Client: What chemical problem does this site on the glutaredoxin domain-containing protein from Chlorophyta pose?

Consultant: Acidic and basic helical side chains sit beside a hydrophobic patch, so a binder faces both charge and grease. Structures and binding effects here are all predicted, not measured.

Client: The target is MSASCAAVVRRSVQSCRAAPAPLRARAAARGVSTRSSVRVRAAGGDLKAEIKERNAANPVVVYSKTYCPFCTRVKSLLQEMGVKPIVIELDVIPDGDTVQATLAGVSGMRTVPQVFIGGELVGGCDDTVAAKTSGRLEGLLAAAGAI

The starting nanobody, numbered sequentially, is QVQLVESGGGPVEAGGSLRLSCAASGRTSSLLRMAWFRQAPGKEREFLSVLRWKDGSTSIADSVKGRFTMSRDPAKITVYLQMNGLKPEDTAVYYCAAETHYGPFFSYEAEAYADWGQGTQVTVSS

Predicted starting complex, target first:
């Protein structure tokens, strides 16, 4: 099944909001198999500041869900360009729903993917593909030191 | 990188209080966050609190909110964990951790922290 931004969801939204699995397994990518049911009630301002700081400190940050075909398309596009983004898989990290809700206050978007380059929002899958098509994406990546 | 030394652990009676200290040294100019974790025997390491070095703001895990508070002395490059109303369930090794580089892990995840202290034992008797 080929996934493109347009082919998967034609209605006005990038609807990768279904909750496929419990928040348990970000540690599995790190070789740690178990995960406590940690709920952290960081002050809203602290998590928002943390999101902004991580976005600014890394050339490319992608907020994603593992099951989302739009997210897969964006990650593949960046990989094809030789980019290695920091990827935050909101469906598997602890308190991913809280992170996504706070991220919406930073970006104005409630959906995934969300692509940040040089700390600035490019947008979702359609925005990123459009930036690639116009040649603008390469300039953004080069300015951020990603290529 | 950053070297961390915890102190202030020891035995305490239930209902009592302790204040843990963690002094940072080395490349502290890169310090972004400092955090407290604990690990009880046979359990995973548990997040307790984090302090953002830039402004001293803190966050506390729900499990210890109201009993534990985190603070710092920036002149000594030291963070503290004030623990009140201690229970036998608080018996654990308490670890200090430092983040000097932002990666994909958030501050409540142990993987965010590259530098760790050796730990200090807290034992709460009933």
């Amino acid at each position: 099944m080929s996934a493109s931004c347009a082919a998967v969801v034609r209605r006005s939204v990038q609807s990768c909001r279904a909750a496929p699995a419990p928040l348990r397994a970000r540690a599995a990518a790190r070789g740690v198999s178990t995960r406590s049911s940690v709920r952290v009630r960081a002050a809203g301002g602290d998590l928002k500041a943390e999101i902004k700081e991580r976005n600014a400190a890394n050339p490319v940050v992608v907020y994603s869900k593992t099951y989302c075909p739009f997210c897969t398309r964006v990650k593949s596009l960046l990989q094809e360009m030789g980019v290695k983004p920091i990827v935050i898989e909101l469906d598997v990290i602890p308190d991913g729903d809280t992170v996504q809700a706070t991220l919406a206050g930073v970006s104005g978007m409630r959906t995934v993917p969300q692509v940040f380059i040089g700390g600035e929002l490019v947008g979702g899958c359609d925005d990123t593909v459009a930036a690639k098509t116009s040649g603008r994406l390469e300039g953004l990546l080069a300015a951020a030191g990603a290529i | 990188q950053v070297q961390l030394v915890e102190s202030g652990g020891g035995p305490v009676e239930a209902g009592g209080s302790l204040r843990l200290s963690c002094a940072a040294s080395g490349r502290t100019s890169s310090l972004l966050r400092m955090a407290w974790f604990r690990q009880a025997p046979g359990k995973e390491r548990e997040f307790l609190s984090v302090l953002r070095w830039k402004d001293g703001s803190t966050s506390i895990a729900d499990s210890v909110k109201g009993r534990f508070t985190m603070s710092r002395d920036p002149a000594k490059i030291t963070v503290y964990l004030q623990m009140n109303g201690l229970k036998p369930e608080d018996t654990a090794v308490y670890y200090c951790a430092a983040e000097t580089h932002y990666g994909p892990f958030f501050s409540y995840e142990a993987e965010a922290y590259a530098d760790w202290g050796q730990g200090t034992q807290v034992t709460v008797s009933s």

Is Gly103Val + Phe105Leu + Phe106Tyr predicted to hurt binding?

Consultant: Yes, severely; no reliable complex emerges. In the starting design, our incumbent, these CDR3 positions supply backbone hydrogen bonds to target Arg54 (103 and 105) and a ring against target Leu47, Glu50, Ile51, Ile88, Ile93 and Val99 (106). A hydroxyl may suit that mostly oily patch poorly, but no substitution is isolated.

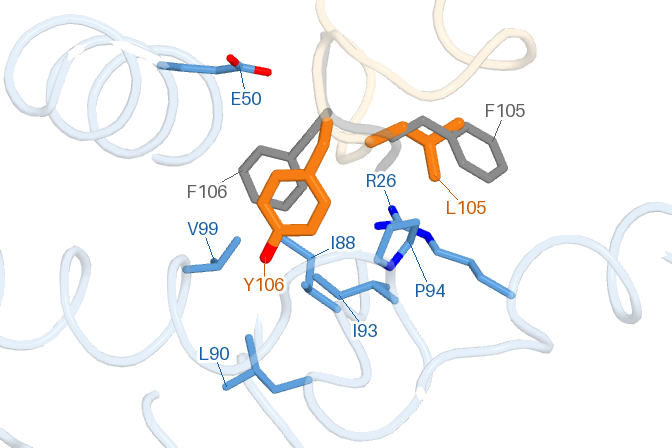
Phe106Tyr and Phe105Leu overlaid on the earlier pose near target Ile88 and Ile93, with old side chains gray, new ones orange and target residues blue. Each close-up shows one of several predicted models, with close polar atoms joined by dashes; a bond that most other predictions lack is treated as absent in the text.

Client: Is predicted binding preserved, improved or reduced following Glu111Trp?

Consultant: Greatly reduced, with no dependable pose. This CDR3 glutamate has no stable target contact, so contacts don't explain the loss.

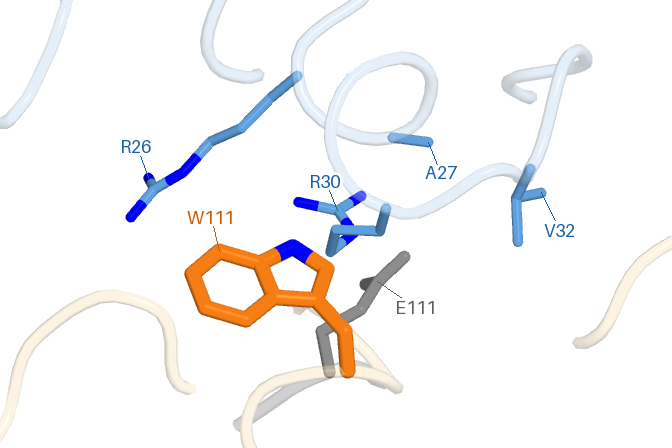
Glu111Trp overlaid on the earlier pose, with target Arg26 and Arg30.

Client: Is the Ser57Arg mutant predicted to bind less well than the incumbent?

Consultant: No, comparable binding is predicted. The CDR2 serine grazes target Asp46, while arginine forms a salt bridge with it. Solvent may blunt that pair's value. The incumbent stays.

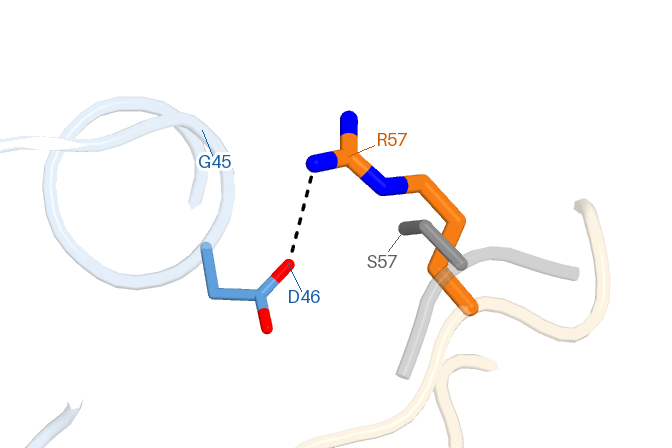
Ser57Arg with target Gly45 and Asp46.

Client: Does Ser107Ala + Glu109Asp + Glu111Asp hurt predicted binding?

Consultant: Yes, badly in the prediction, which finds no trustworthy pose. Alanine lacks the hydroxyl that binder Ser107 bonds to target Glu50. Both CDR3 acids also shorten, including Glu109, which rests on target Pro94, so blame cannot be assigned.

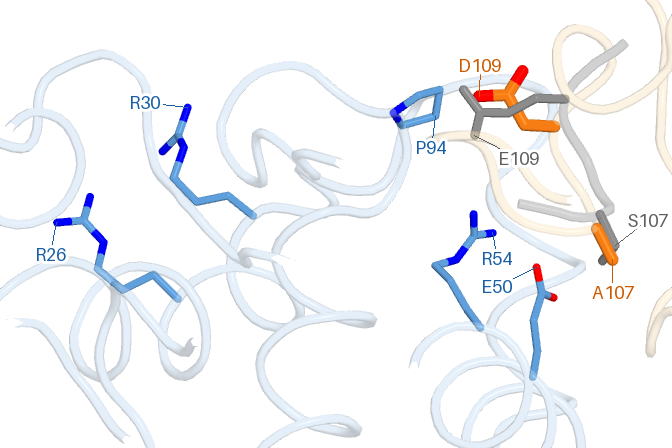
Glu109Asp and Ser107Ala with target Glu50, Arg54 and Pro94.

Client: How does binding fare following Glu99Pro + Gly103Pro + Phe106Asn?

Consultant: Predicted binding collapses, leaving no credible complex. Binder Glu99's salt bridge to target Arg54 goes, as does the hydrophobic ring at 106, and two prolines could constrain CDR3. Any of these might contribute.

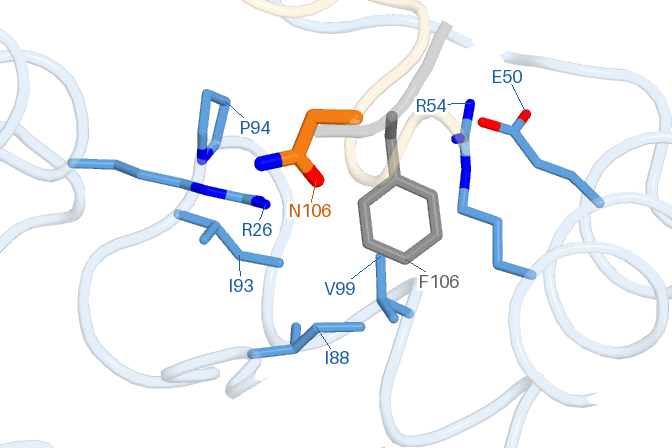
Phe106Asn overlaid on the earlier pose, with target Ile88, Ile93 and Val99.

Client: Would the Tyr102Lys mutant be expected to bind less well?

Consultant: Yes, far weaker binding is predicted, without a settled pose. This CDR3 tyrosine hydrogen-bonds to target Glu53 and lies against Glu53, Arg54 and Ala57. Lysine offers no flat ring and may be repelled by that arginine.

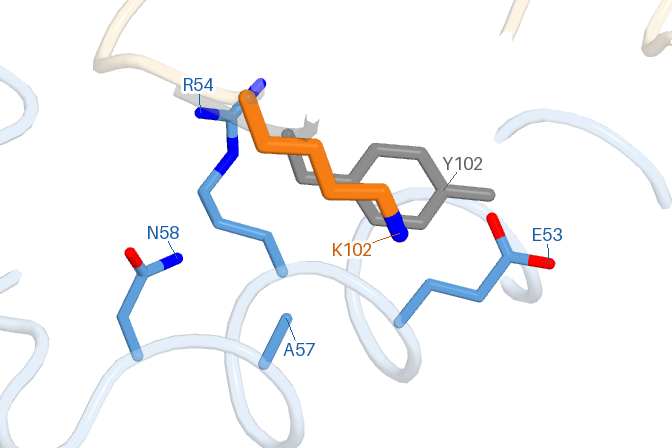
Tyr102Lys with target Glu53, Arg54, Ala57 and Asn58.

Client: Does Ser57Trp + Pro104Phe + Phe106Tyr hurt modelled binding?

Consultant: Yes, the predicted loss is large, and placement is uncertain. All three side chains grow, including binder Pro104, which sits against target Ile86. Crowding is plausible, though its source is unresolved.

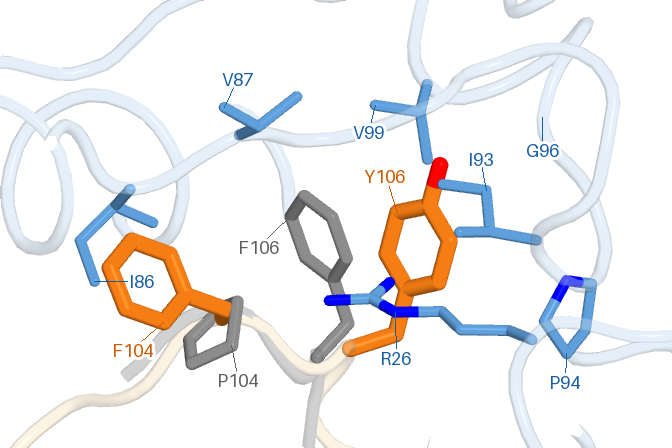
Phe106Tyr and Pro104Phe overlaid on the earlier pose, with target Ile86, Val87 and Ile93.

Client: Is predicted binding preserved, improved or reduced following Tyr102Phe + Phe106Trp + Glu111Ala?

Consultant: Sharply reduced in the model, with no convincing pose. Binder position 102 loses its hydroxyl for target Glu53, 106 brings a larger ring to the hydrophobic patch, and 111 loses its charge. Keeping the rings aromatic is not enough in this combination.

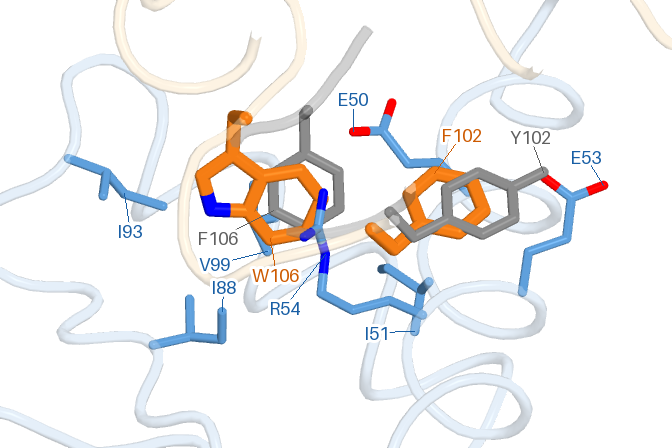
Phe106Trp and Tyr102Phe with target Ile51, Glu53, Arg54 and Ile88.

Client: Is the Glu109Ser mutant predicted to bind less well?

Consultant: No, much better binding is predicted, and it becomes the incumbent. Serine still touches target Pro94, but the pose shifts. Binder Phe105 gains packing on target Ile93 and Pro94, binder Pro104 moves from target Ile86 to Ile88, and framework Asp62 gives up its salt bridge to target Arg41. A small, neutral residue may let CDR3 settle better on the hydrophobic surface.

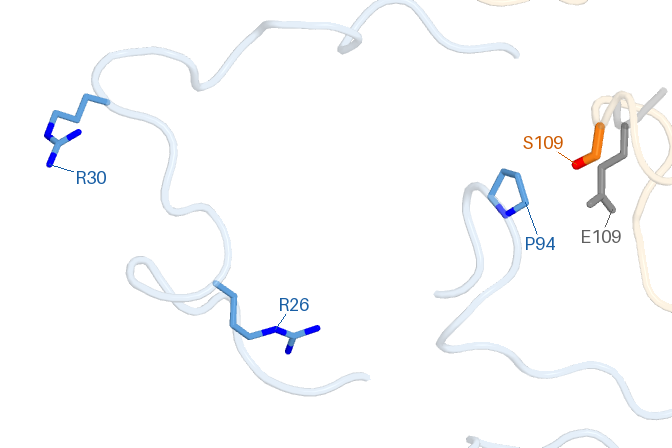
Glu109Ser with target Arg26, Arg30 and Pro94.

Client: Does Gly103Pro hurt the new incumbent's predicted binding?

Consultant: Yes, a large drop is predicted. The glycine now only brushes target Arg54 and Ile86, while proline makes a backbone hydrogen bond to Arg54. That gain cannot explain the drop; perhaps the loop needs glycine's conformational freedom.

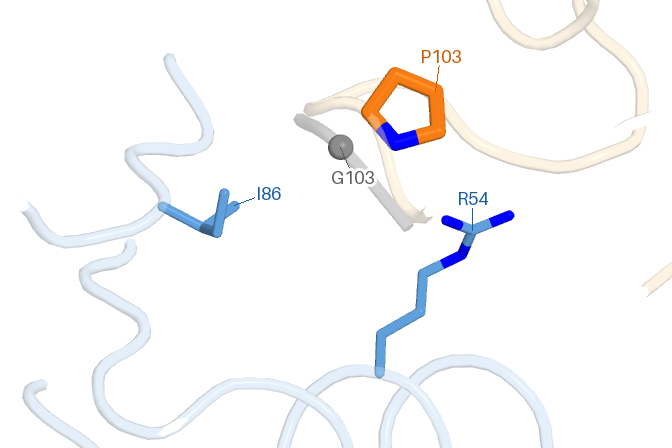
Gly103Pro with target Arg54 and Ile86.

Client: What happens to binding following Ser107Ala alone?

Consultant: It is predicted to fall steeply. The backbone hydrogen bond to target Glu50 survives, but the side-chain one disappears. This suggests the hydroxyl matters, probably by satisfying a carboxylate that the binder partly covers.

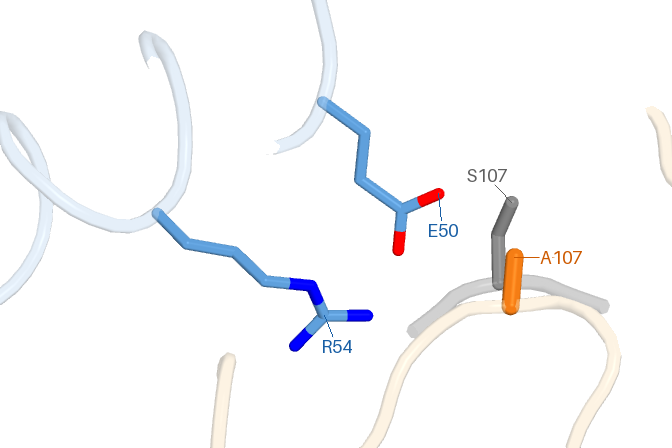
Ser107Ala with target Glu50 and Arg54.

Client: Would the Arg52Ile + Gly103Asn + Phe106Arg mutant be expected to bind less well?

Consultant: Yes, far weaker binding is expected, and no firm pose results. CDR2's Arg52 can no longer pair with target Glu53, the binder's glycine is replaced, and position 106 offers a charge to hydrophobic neighbors. Each is a possible cause.

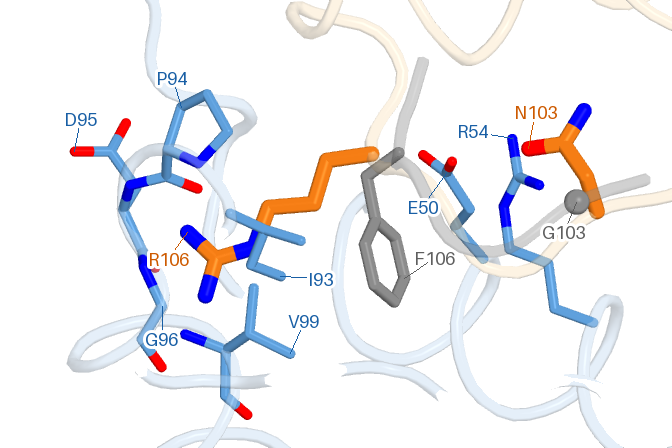
Phe106Arg and Gly103Asn overlaid on the earlier pose, with target Glu50, Arg54 and Ile93.

Client: Does Ser57Arg hurt modelled binding now that the binder carries Ser109?

Consultant: No, predicted binding is essentially unchanged, and the incumbent stays. Serine makes no lasting contact here, and arginine only skims target Asp46 and Ala49. The position seems peripheral.

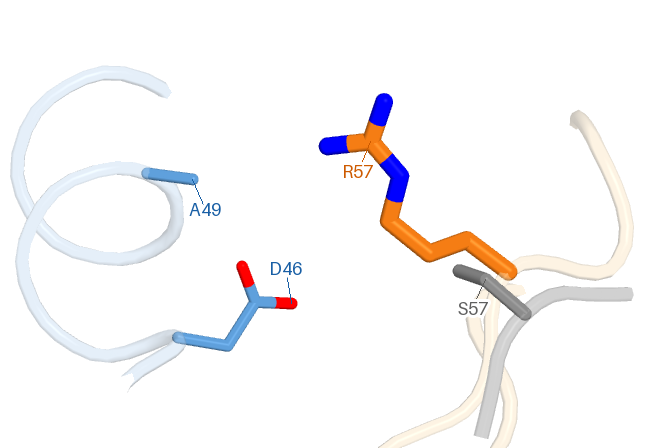
Ser57Arg with target Asp46 and Ala49.

Client: Is computed binding preserved, improved or reduced following Tyr102Ile?

Consultant: Reduced, by prediction, and the pose shifts. Isoleucine touches target Arg54 and Asn58 but loses tyrosine's contacts with target Glu53 and Ala57, hydrogen bond included. Hydrophobic bulk apparently cannot replace a ring tipped with a hydroxyl.

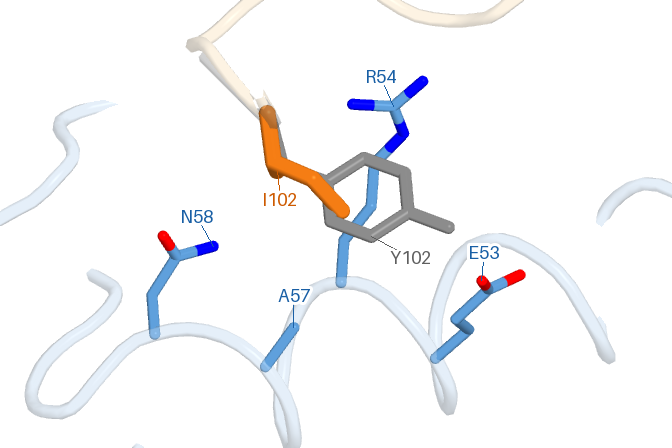
Tyr102Ile with target Glu53, Arg54, Ala57 and Asn58.

Client: Is the Phe105Leu + Phe106Lys + Tyr108Ser mutant predicted to bind less well?

Consultant: Yes, much weaker binding is predicted, with no reliable placement. Three CDR3 rings go at once, including Tyr108, which packs against target Val40, Pro94 and Asp95 and hydrogen-bonds to Pro94's backbone. Lost packing is a likely reason, though the individual shares are unknown.

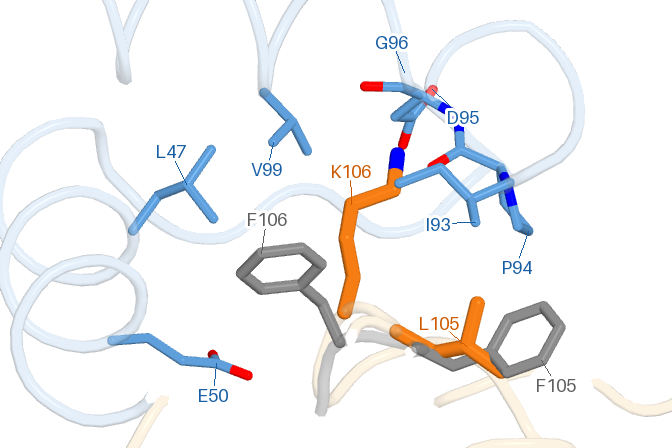
Phe106Lys and Phe105Leu overlaid on the earlier pose, with target Leu47, Ile93 and Pro94.

Client: Does Ser59Lys + Tyr102Leu + Gly103Trp hurt predicted binding?

Consultant: Yes, heavily in the model. CDR2 position 59 trades its hydrogen bond to target Asp46 for a glancing touch, and binder Leu102 keeps only target Arg54. Binder Trp103 gains a backbone bond to that arginine, but the pose shifts and binder Tyr108 leaves target Pro94. The lost contacts probably outweigh the gain.

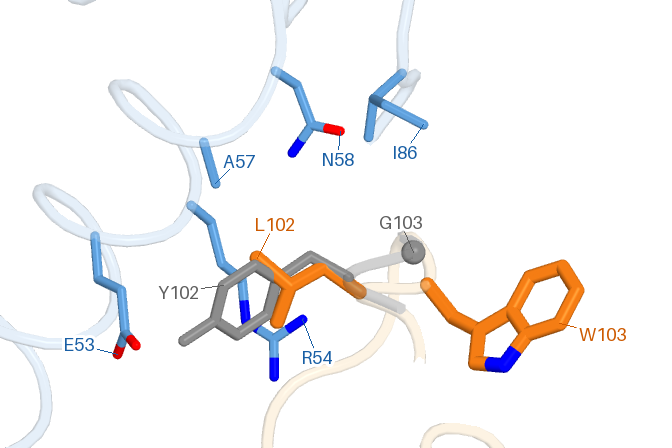
Tyr102Leu and Gly103Trp with target Glu53, Arg54 and Ile86.

Client: Is modelled binding preserved, improved or reduced following Ser30Asp + Leu32Ile + Pro104Ala?

Consultant: Improved, according to the prediction, so all three are kept. In CDR1, position 30 stays clear of the target, while Ile32 newly brushes target Glu53. Binder Ala104 exchanges proline's packing on target Ile88 for light contact with Ile86, Val87, Ile88 and Ile93. These faint contacts don't explain the gain or single out a substitution.

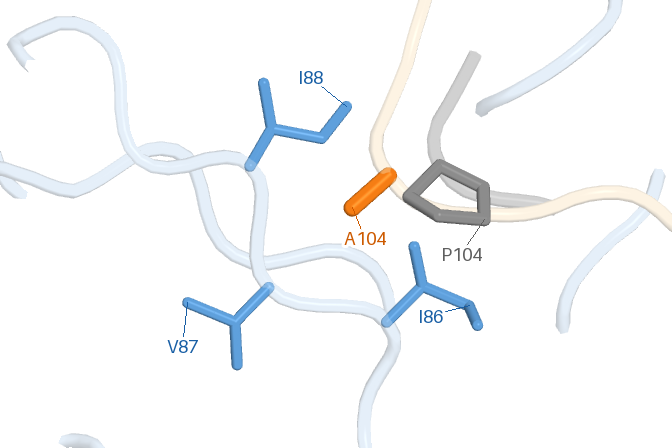
Pro104Ala with target Ile86, Val87 and Ile88.

Client: Which design comes out best?

Consultant: The one carrying Ser30Asp + Leu32Ile + Pro104Ala + Glu109Ser. Its interface is modelled with confidence, and it is predicted to bind far better than the start: QVQLVESGGGPVEAGGSLRLSCAASGRTSDLIRMAWFRQAPGKEREFLSVLRWKDGSTSIADSVKGRFTMSRDPAKITVYLQMNGLKPEDTAVYYCAAETHYGAFFSYSAEAYADWGQGTQVTVSS

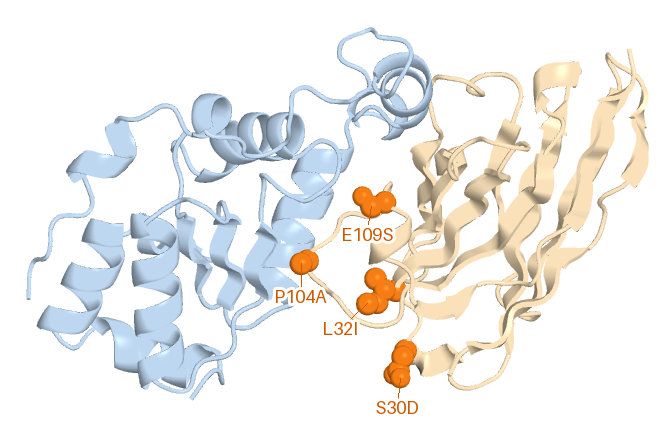
The final complex, target pale blue and binder pale orange, with side chains that differ from the start as orange spheres.

Client: So what does this target want from a binder?

Consultant: The predictions favor a CDR3 that covers the hydrophobic patch and satisfies the charges beside it. Binder Phe106 sits on target Leu47, Ile51, Ile88, Ile93 and Val99, with binder Phe105 and Tyr108 around target Pro94. Every mutant replacing Phe106 fares far worse, though none changes it alone.

Single substitutions support tyrosine at binder position 102 for target Glu53 and Arg54, a serine hydroxyl at 107 for target Glu50, glycine over proline at 103, and serine over glutamate at 109. The best design also retains binder Arg33 and Arg52 paired with target Glu53, and binder Glu99 with target Arg54.

The predictions argue against stripping those rings and hydroxyls, stiffening binder position 103, or putting tryptophan at 111, while an extra arginine at 57 brings no clear gain.